# Nanobody mutations against a DUF433 domain-containing protein

The target was a DUF433 domain-containing protein from the Terrabacteria group.

Target sequence: MIARQPGIRRGRPILAGTSVSVNRIVRWHKQGIAPEEIGRRIGHVSIAQIYAALTYYHANREAVEADMAGEDEEADRLEQEWYEAERGQR

Starting nanobody, numbered sequentially along the chain: QWQLVESGGGLVQAGGSLRLSCTASGEDFQINRMGWYRQTAGNEREWVAHIRDNGTTYYADSVKGRFTISRDNAKNTVYLQMNSLKPEDTAVYYCATIELGPGLTQSWGQGTPVTVSS

Co-folded model of the target and the binder:
């Protein structure tokens, strides 16, 4: 139910047969959204797939957390770059 | 792939107000970061405001105190409330998002024109 494919999410864990990453499911989970509601919002994955992703996360917590932190750091750099560019123009 | 549709632009007199809307078709609106930019003819696109998934907002100095960015996660919509408009605010306004994930993706709408007459 959890797979890795080269060229999909750079080989990060995904729900097999989709491009939905474990990270994406975990980000919804950390917002306090219940698995059933996550499934409704995504709309093309089963509740079994959502629980498989959450099970994978809890079994691999350190690795998944480190990878998500890397995503957040890159987004923070892009936002800071935009903010600093605006300040520098003054 | 995100589709972003801006609306609410138009002609307004200086000192007036407009509210821009941007409706997103992405599945992950609530966990993404959203922003507004603007562009005048012959110039580079200028950052206006950002709102993060946790609700934190950031503004360019030129609009601080006059513009307010907000989001409605239930409607997949981000807003820009523009008050005390000046002729210098005349531009095409664009909505943007950064999709988290490998290779971070920035997506843009088509823009909505705003003209502020004196």
């Amino acid at each position: 139910m959890i797979a890795r494919q080269p060229g999909i999410r750079r080989g990060r864990p995904i729900l097999a047969g989709t491009s939905v990453s474990v990270n994406r499911i975990v980000r919804w989970h950390k917002q306090g959204i219940a698995p059933e509601e996550i499934g409704r919002r995504i709309g093309h994955v089963s509740i079994a797939q959502i629980y498989a992703a959450l099970t994978y996360y809890h079994a691999n917590r350190e690795a998944v957390e480190a990878d998500m932190a890397g995503e957040d750091e890159e987004a923070d750099r892009l936002e800071q770059e935009w903010y600093e560019a605006e300040r520098g123009q003054r | 792939q995100w589709q972003l549709v801006e609306s609410g632009g138009g002609l307004v007199q200086a000192g007036g107000s407009l509210r821009l809307s941007c409706t997103a078709s992405g599945e992950d609106f609530q966990i993404n970061r959203m922003g507004w930019y603007r562009q005048t003819a012959g110039n580079e696109r200028e950052w206006v405001a950002h709102i993060r998934d946790n609700g934190t907002t950031y503004y360019a100095d030129s609009v601080k105190g006059r513009f307010t960015i907000s989001r409605d996660n239930a409607k997949n919509t981000v807003y820009l409330q523009m008050n005390s408009l000046k002729p210098e605010d005349t531009a095409v306004y664009y909505c943007a998002t950064i999709e988290l994930g490998p290779g971070l993706t920035q997506s843009w709408g088509q823009g909505t024109p705003v003209t502020v007459s004196s």

All structures and mutation effects were computed, not measured in experiments.

## H50F

His50, in the binder's CDR2, became phenylalanine. The starting design, which was the first baseline, could not be placed reliably on the target, so the histidine's contacts were unknown. With H50F, engagement with the target was predicted to be impaired. The mutant's placement was also uncertain, leaving the loss unexplained.

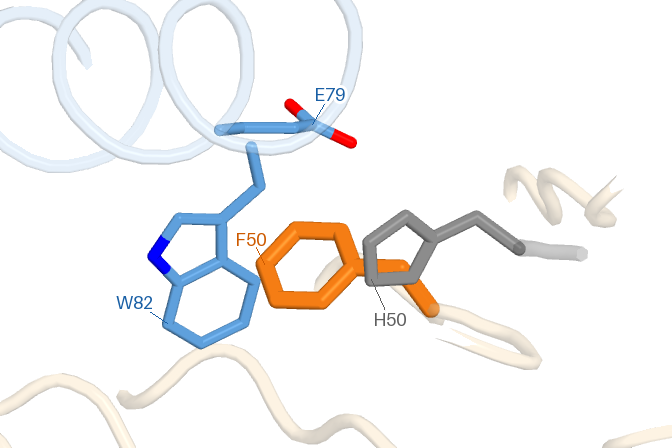
H50F, with the old side chain in gray, the new one in orange, and target residues Glu79 and Trp82 in blue. The close-ups each come from a single predicted structure, whose polar contacts are dashed; the text follows the consensus of the predictions, so the two can differ.

## Q106I

Gln106 in CDR3, with no assignable partner, was replaced by the nonpolar, branched isoleucine. This variant's predicted affinity roughly matched the baseline, and the mutation was not kept. No dependable binding mode emerged.

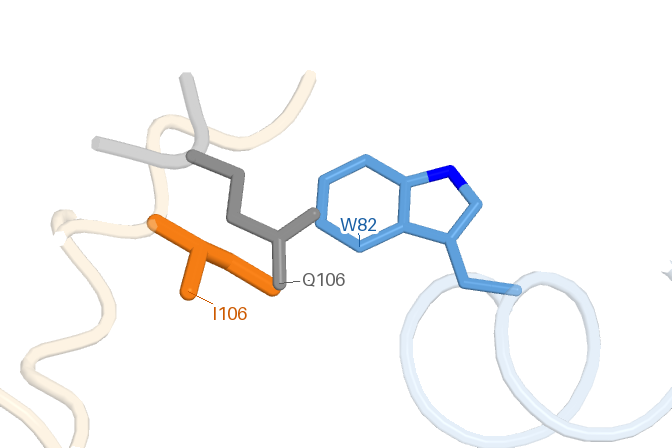
Q106I, shown with target Trp82.

## R33L

CDR1 Arg33, whose contacts were undefined, became leucine. After R33L, the binder was expected to lose affinity relative to the baseline. The positive charge may have mattered, but the model was too uncertain to show how.

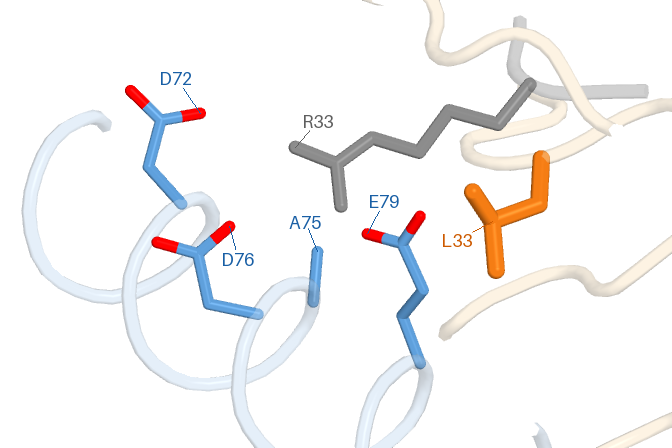
R33L, shown with target Asp72, Ala75, Asp76 and Glu79.

## R52E

This mutation reversed the charge of CDR2 Arg52, which had no established contacts. Compared with the baseline, the design showed a loss of predicted affinity. Its position on the target was unresolved, so charge repulsion was only a possible cause.

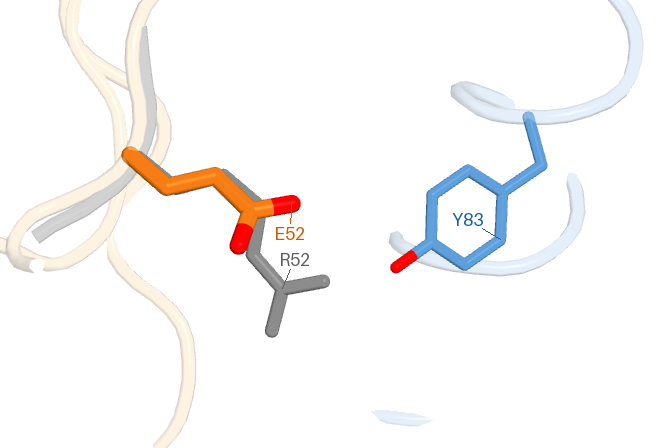
R52E with target Tyr83, the old binder superimposed on the new pose.

## R33E+L100F

Arg33 in CDR1 became glutamate and Leu100 in CDR3 became phenylalanine, neither having known partners. The computed binding verdict on the pair was unfavorable. Removing Arg33 again coincided with a loss, but there were no reliable contacts to inspect, and L100F may have contributed.

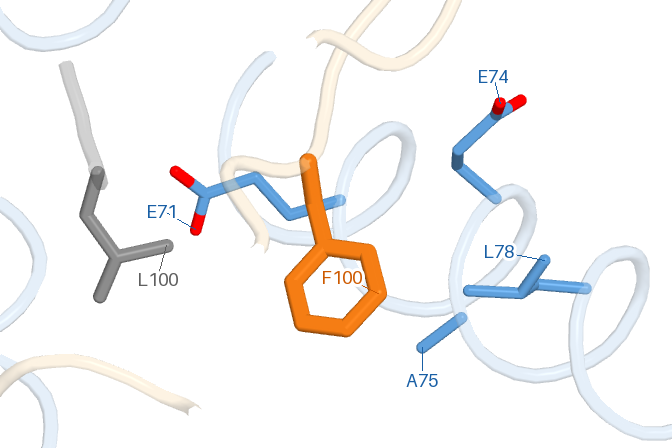
L100F with target Glu71, Glu74, Ala75 and Leu78, the old binder superimposed on the new pose.

## Q30T

Gln30 in CDR1, its surroundings undetermined, was shortened to threonine. The prediction classed this mutant as affinity-reducing. Glutamine's longer reach may have been useful, though no trustworthy complex was available to check this.

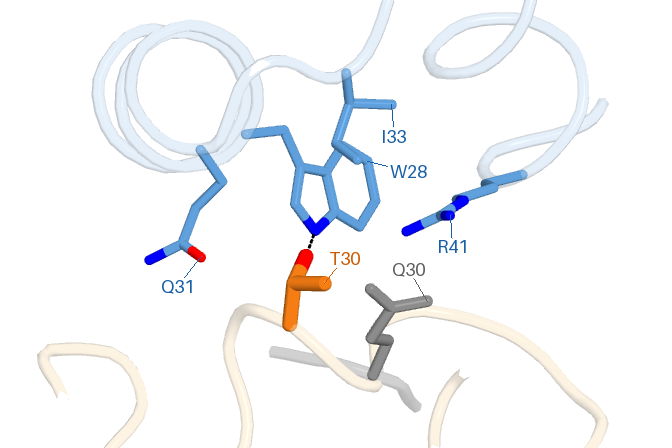
Q30T, shown with target Trp28, Gln31, Ile33 and Arg41.

## P102T+G103P

Pro102 and Gly103 in CDR3, both without defined contacts, became threonine and proline, moving the proline one place along. With these mutations, engagement was predicted to be roughly preserved, and the baseline stayed as it was. The loop's position against the target remained unclear.

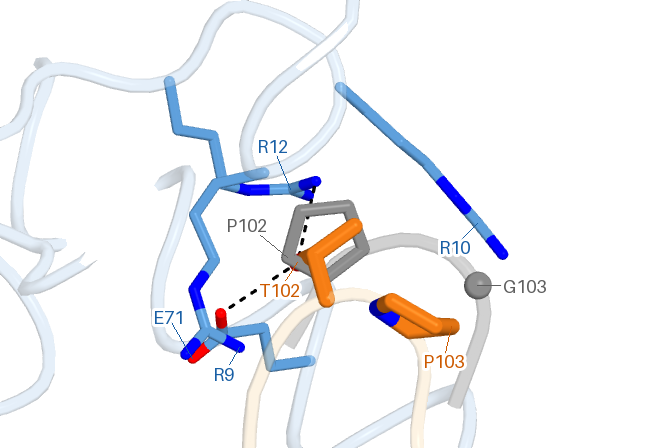
P102T+G103P, shown with target Arg9, Arg10, Arg12 and Glu71.

## E27V+Q30H

In CDR1, where contacts were unknown, Glu27 became valine and Gln30 became histidine. The variant's modelled affinity decreased relative to the baseline. This echoed Q30T, but the docking was unreliable and neither mutation could be singled out.

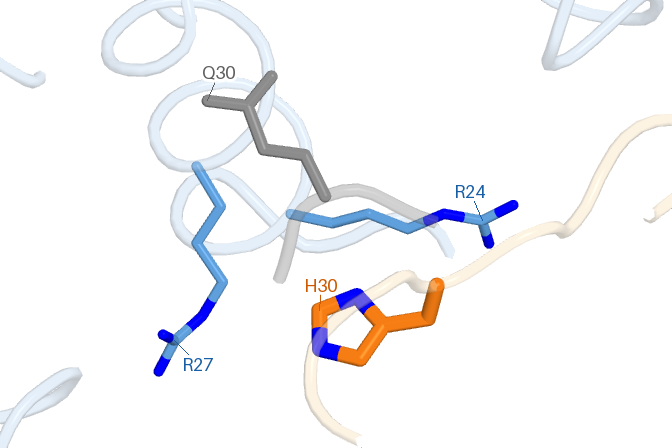
Q30H with target Arg24 and Arg27, the old binder superimposed on the new pose.

## R33F+L100E

Binder Arg33 and Leu100, with no identified partners, became phenylalanine and glutamate. After these mutations, the binder was expected to have less affinity than the baseline. No credible pose explained this, although all three designs lacking Arg33 had fared worse.

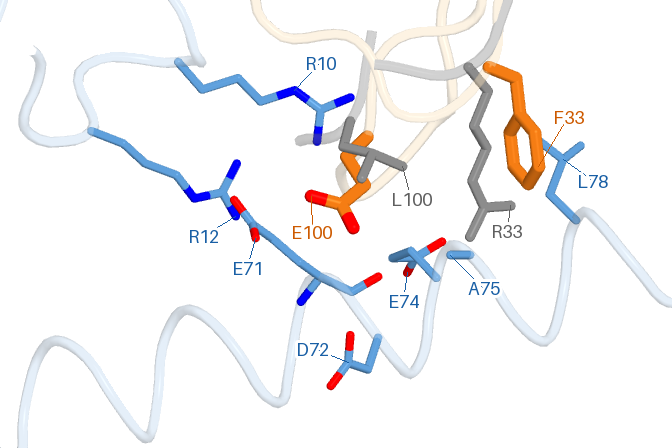
R33F+L100E with target Arg10, Arg12, Glu71, Asp72, Glu74, Ala75 and Leu78, the old binder superimposed on the new pose.

## E27I+G101R

Glu27 in CDR1 became isoleucine and Gly101 in CDR3 became arginine, raising the net charge at two sites with undefined contacts. Against the baseline, this binder showed a loss of computed affinity. Its binding mode was too uncertain to suggest a cause, and the starting design remained the baseline.

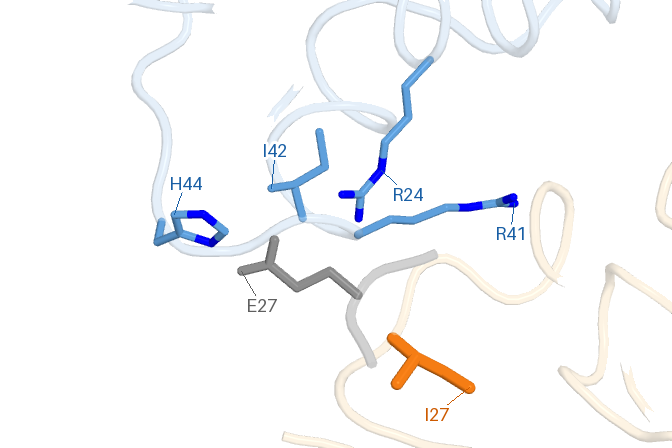
E27I, shown with target Arg24, Arg41, Ile42 and His44.

## Y58K

Tyr58 in CDR2, which had no assignable partner, became lysine. The predicted binding verdict was strongly favorable, and this design became the baseline. The binder now took up a well-defined position, yet Lys58 made no consistent contact with the target, so direct contacts did not explain the large gain.

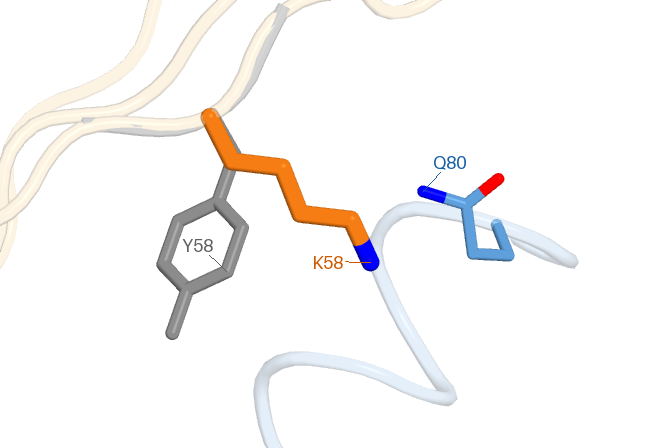
Y58K with target Gln80, the old binder superimposed on the new pose.

## Q106M

Gln106 in CDR3, which hydrogen-bonded to target Trp82 and lay against it, became methionine. The prediction classed the mutant as affinity-enhancing, and Q106M joined Y58K in the baseline.

Met106 rested against target Leu78. Elsewhere, binder Arg52 moved its salt bridge from target Asp76 to Asp72, and binder Ile31 lost contact with target Arg24. A flexible, nonpolar side chain plausibly suited the leucine surface. Isoleucine had brought no gain here, but it differs in shape and was tried without Y58K.

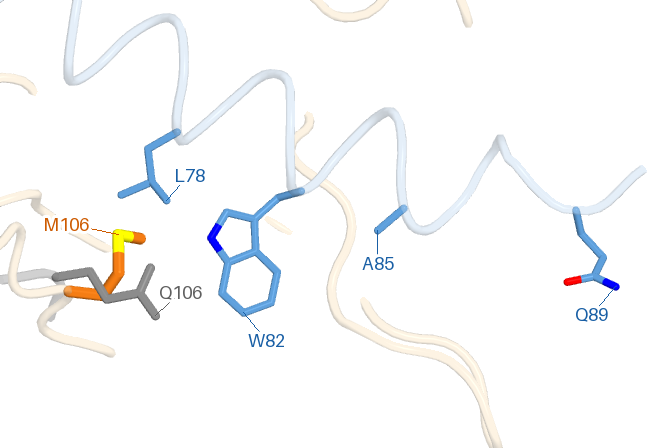
Q106M, shown with target Leu78, Trp82, Ala85 and Gln89.

## E27F+D53S

CDR1 Glu27, which only grazed target Trp28 and Arg41, became phenylalanine, and CDR2 Asp53 became serine. Asp53 had formed a salt bridge with target Arg27 and a backbone hydrogen bond with Gln31, while lying near the target's like-charged Asp72. With both mutations, engagement was predicted to be severely impaired, and neither was kept.

Phe27 remained as peripheral as the glutamate, and Ser53 merely brushed target Gln31. Binder Arg33 and Arg52 both lost their salt bridges to target Asp72, although Arg52 regained target Asp76 and binder Ile31 again met target Arg24. The lost charge pairs were a likely cause, but neither mutation was tested alone.

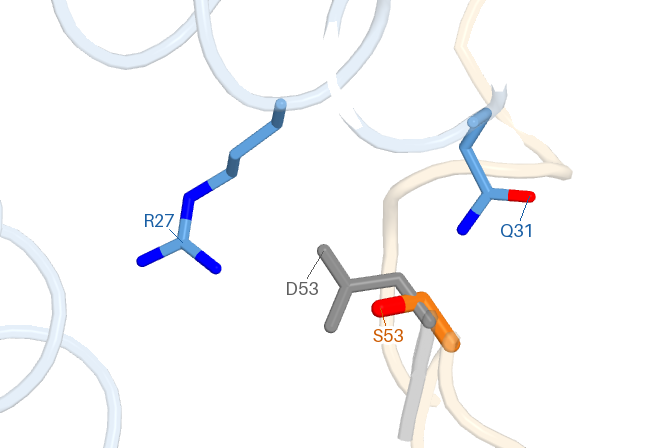
D53S, shown with target Arg27 and Gln31.

## G101E+P102D

Gly101 and Pro102 in CDR3, which made only glancing contact with target Arg9 and Arg10, became glutamate and aspartate. The variant's predicted affinity increased over the baseline, and both mutations were carried forward.

Each new side chain lay against target Arg9 and formed a salt bridge with it. Glu101 also hydrogen-bonded to target Ser21. Pairing with this basic loop apparently outweighed the closeness of Glu101 to target Glu71, though each mutation's share was unknown.

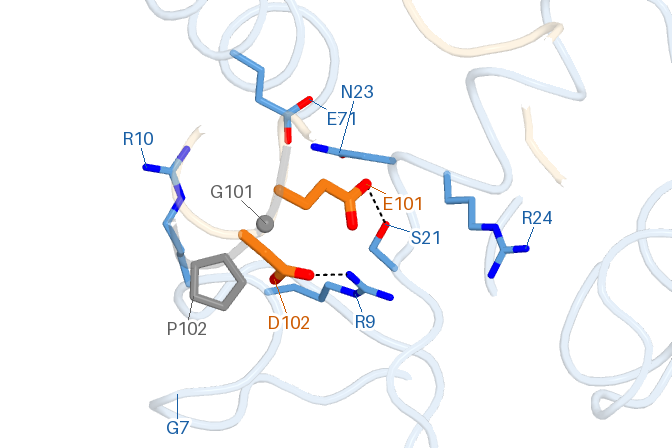
G101E+P102D, shown with target residues including Arg9, Arg10, Ser21 and Glu71.

## D28V+H50K

CDR1 Asp28, salt-bridged to target Arg24, became valine. CDR2 His50, which lay against target Glu79 and hydrogen-bonded to it, became lysine. After these mutations, the binder was expected to show a large loss of affinity, so the baseline stood.

Val28 contacted target Ile42, Lys50 formed salt bridges with target Asp76 and Glu79, and the binder shifted. Among other new contacts, binder Glu99 paired with target Arg24, but binder Gln30 lost its hold on target Gln31 and binder Ile31 left target Arg27. The new salt bridges probably did not compensate for the disturbed CDR1 contacts, and either mutation could have been responsible.

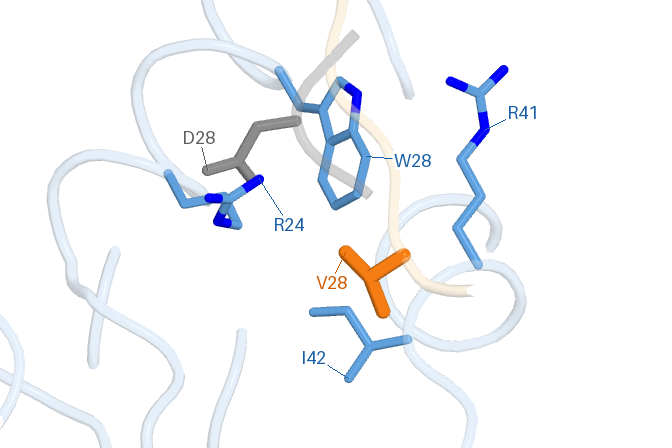
D28V with target Arg24, Trp28, Arg41 and Ile42, the old binder superimposed on the new pose.

## I31M

Ile31 in CDR1, which nestled against target Arg27 and Trp28, became methionine. Compared with the baseline, the design showed a large loss of predicted affinity and was set aside. Met31 touched the same residues, while in CDR3 Ile98 lost target Leu78 and Leu104 gained target Ala75. The longer side chain may have altered how the binder sat, but these changes did not clearly explain so large a loss.

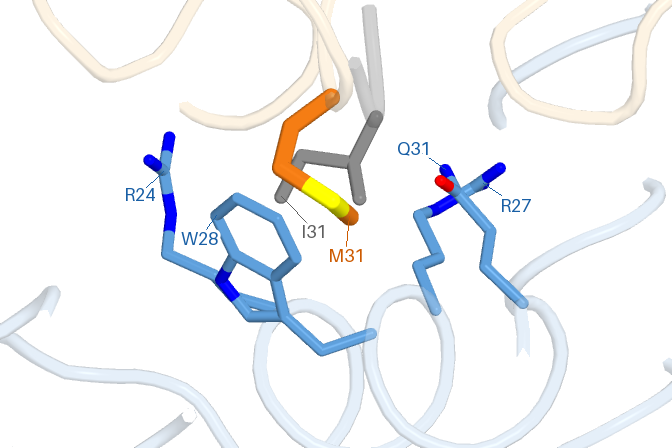
I31M, shown with target Arg24, Arg27, Trp28 and Gln31.

## I31V

Binder Ile31, in contact with target Arg27 and Trp28, next became valine. The computed binding verdict was about neutral, and the baseline kept isoleucine. Val31 retained both contacts, and binder Glu46 no longer lay close to target Glu86. Taken with I31M, this suggested that the site suited a compact, beta-branched side chain.

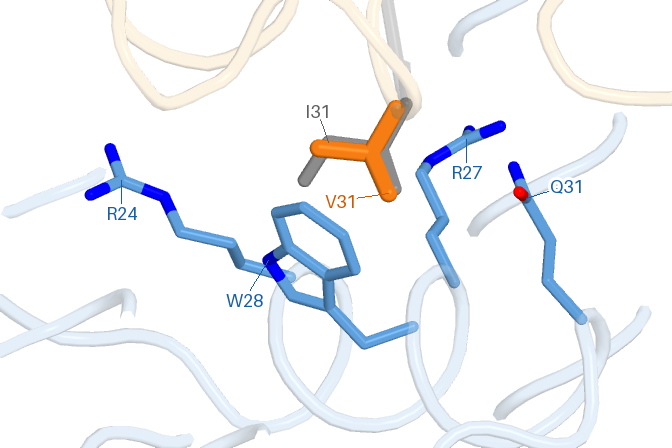
I31V, shown with target Arg24, Arg27, Trp28 and Gln31.

## R52S

Arg52 in CDR2, which lay against target Asp72 in a salt bridge, became serine. The prediction classed the mutant as affinity-reducing, and it was not kept. Ser52 had no lasting target contact. In the framework, Asn43 and Glu46 drew away from target Glu86, and Ser62 lost its hydrogen bond to target Arg87. Together with R52E, this suggested a need for a long, positive side chain facing the target's acidic helix.

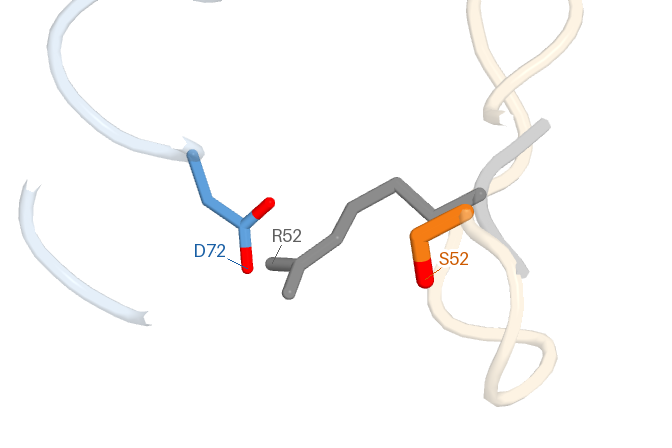
R52S, shown with target Asp72.

## Y58K+G101E+P102D+Q106M

The best design overall carried these four mutations. It had a confidently modelled interface and was predicted to bind far better than the start.

Final sequence: QWQLVESGGGLVQAGGSLRLSCTASGEDFQINRMGWYRQTAGNEREWVAHIRDNGTTKYADSVKGRFTISRDNAKNTVYLQMNSLKPEDTAVYYCATIELEDGLTMSWGQGTPVTVSS

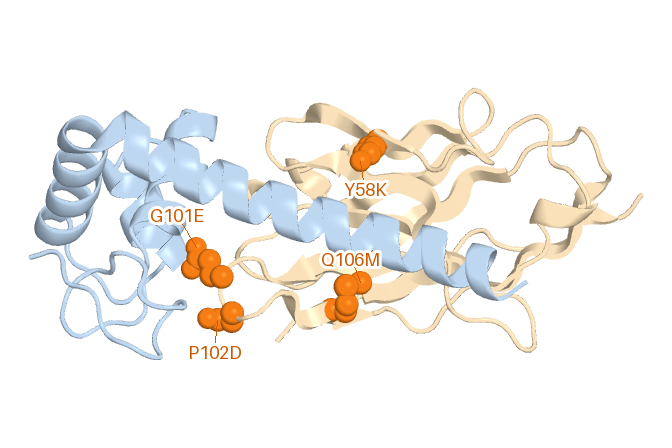
The final complex, with the target in pale blue, the binder in pale orange, and side chains that differ from the start as orange spheres.

## What the predictions favored

Along the target's acidic helix, the predictions favored positive and hydrogen-bonding side chains. Binder Arg33 paired with target Asp72, Asp76 and Glu79, binder Arg52 with Asp72, and binder His50 with Glu79. Nonpolar and aromatic residues covered more of this helix: binder Ile98 met target Leu78, as Met106 had when introduced. Framework Tyr37 and Trp108 lay against target Trp82, and framework Trp47 against target Tyr83.

The target's basic patches suited acids, with binder Asp28 facing target Arg24, Asp53 facing target Arg27, and Glu101 and Asp102 facing target Arg9. Beside target Trp28, the models preferred glutamine at binder position 30 and isoleucine or valine at 31. Lysine was strongly favored over tyrosine at binder position 58, for reasons the contacts did not reveal.

The predictions argued against replacing binder Gln30, Arg33 or Arg52, and against phenylalanine at 50 or methionine at 31. Removing binder Asp28 or Asp53 also looked costly, though that evidence came only from paired mutations.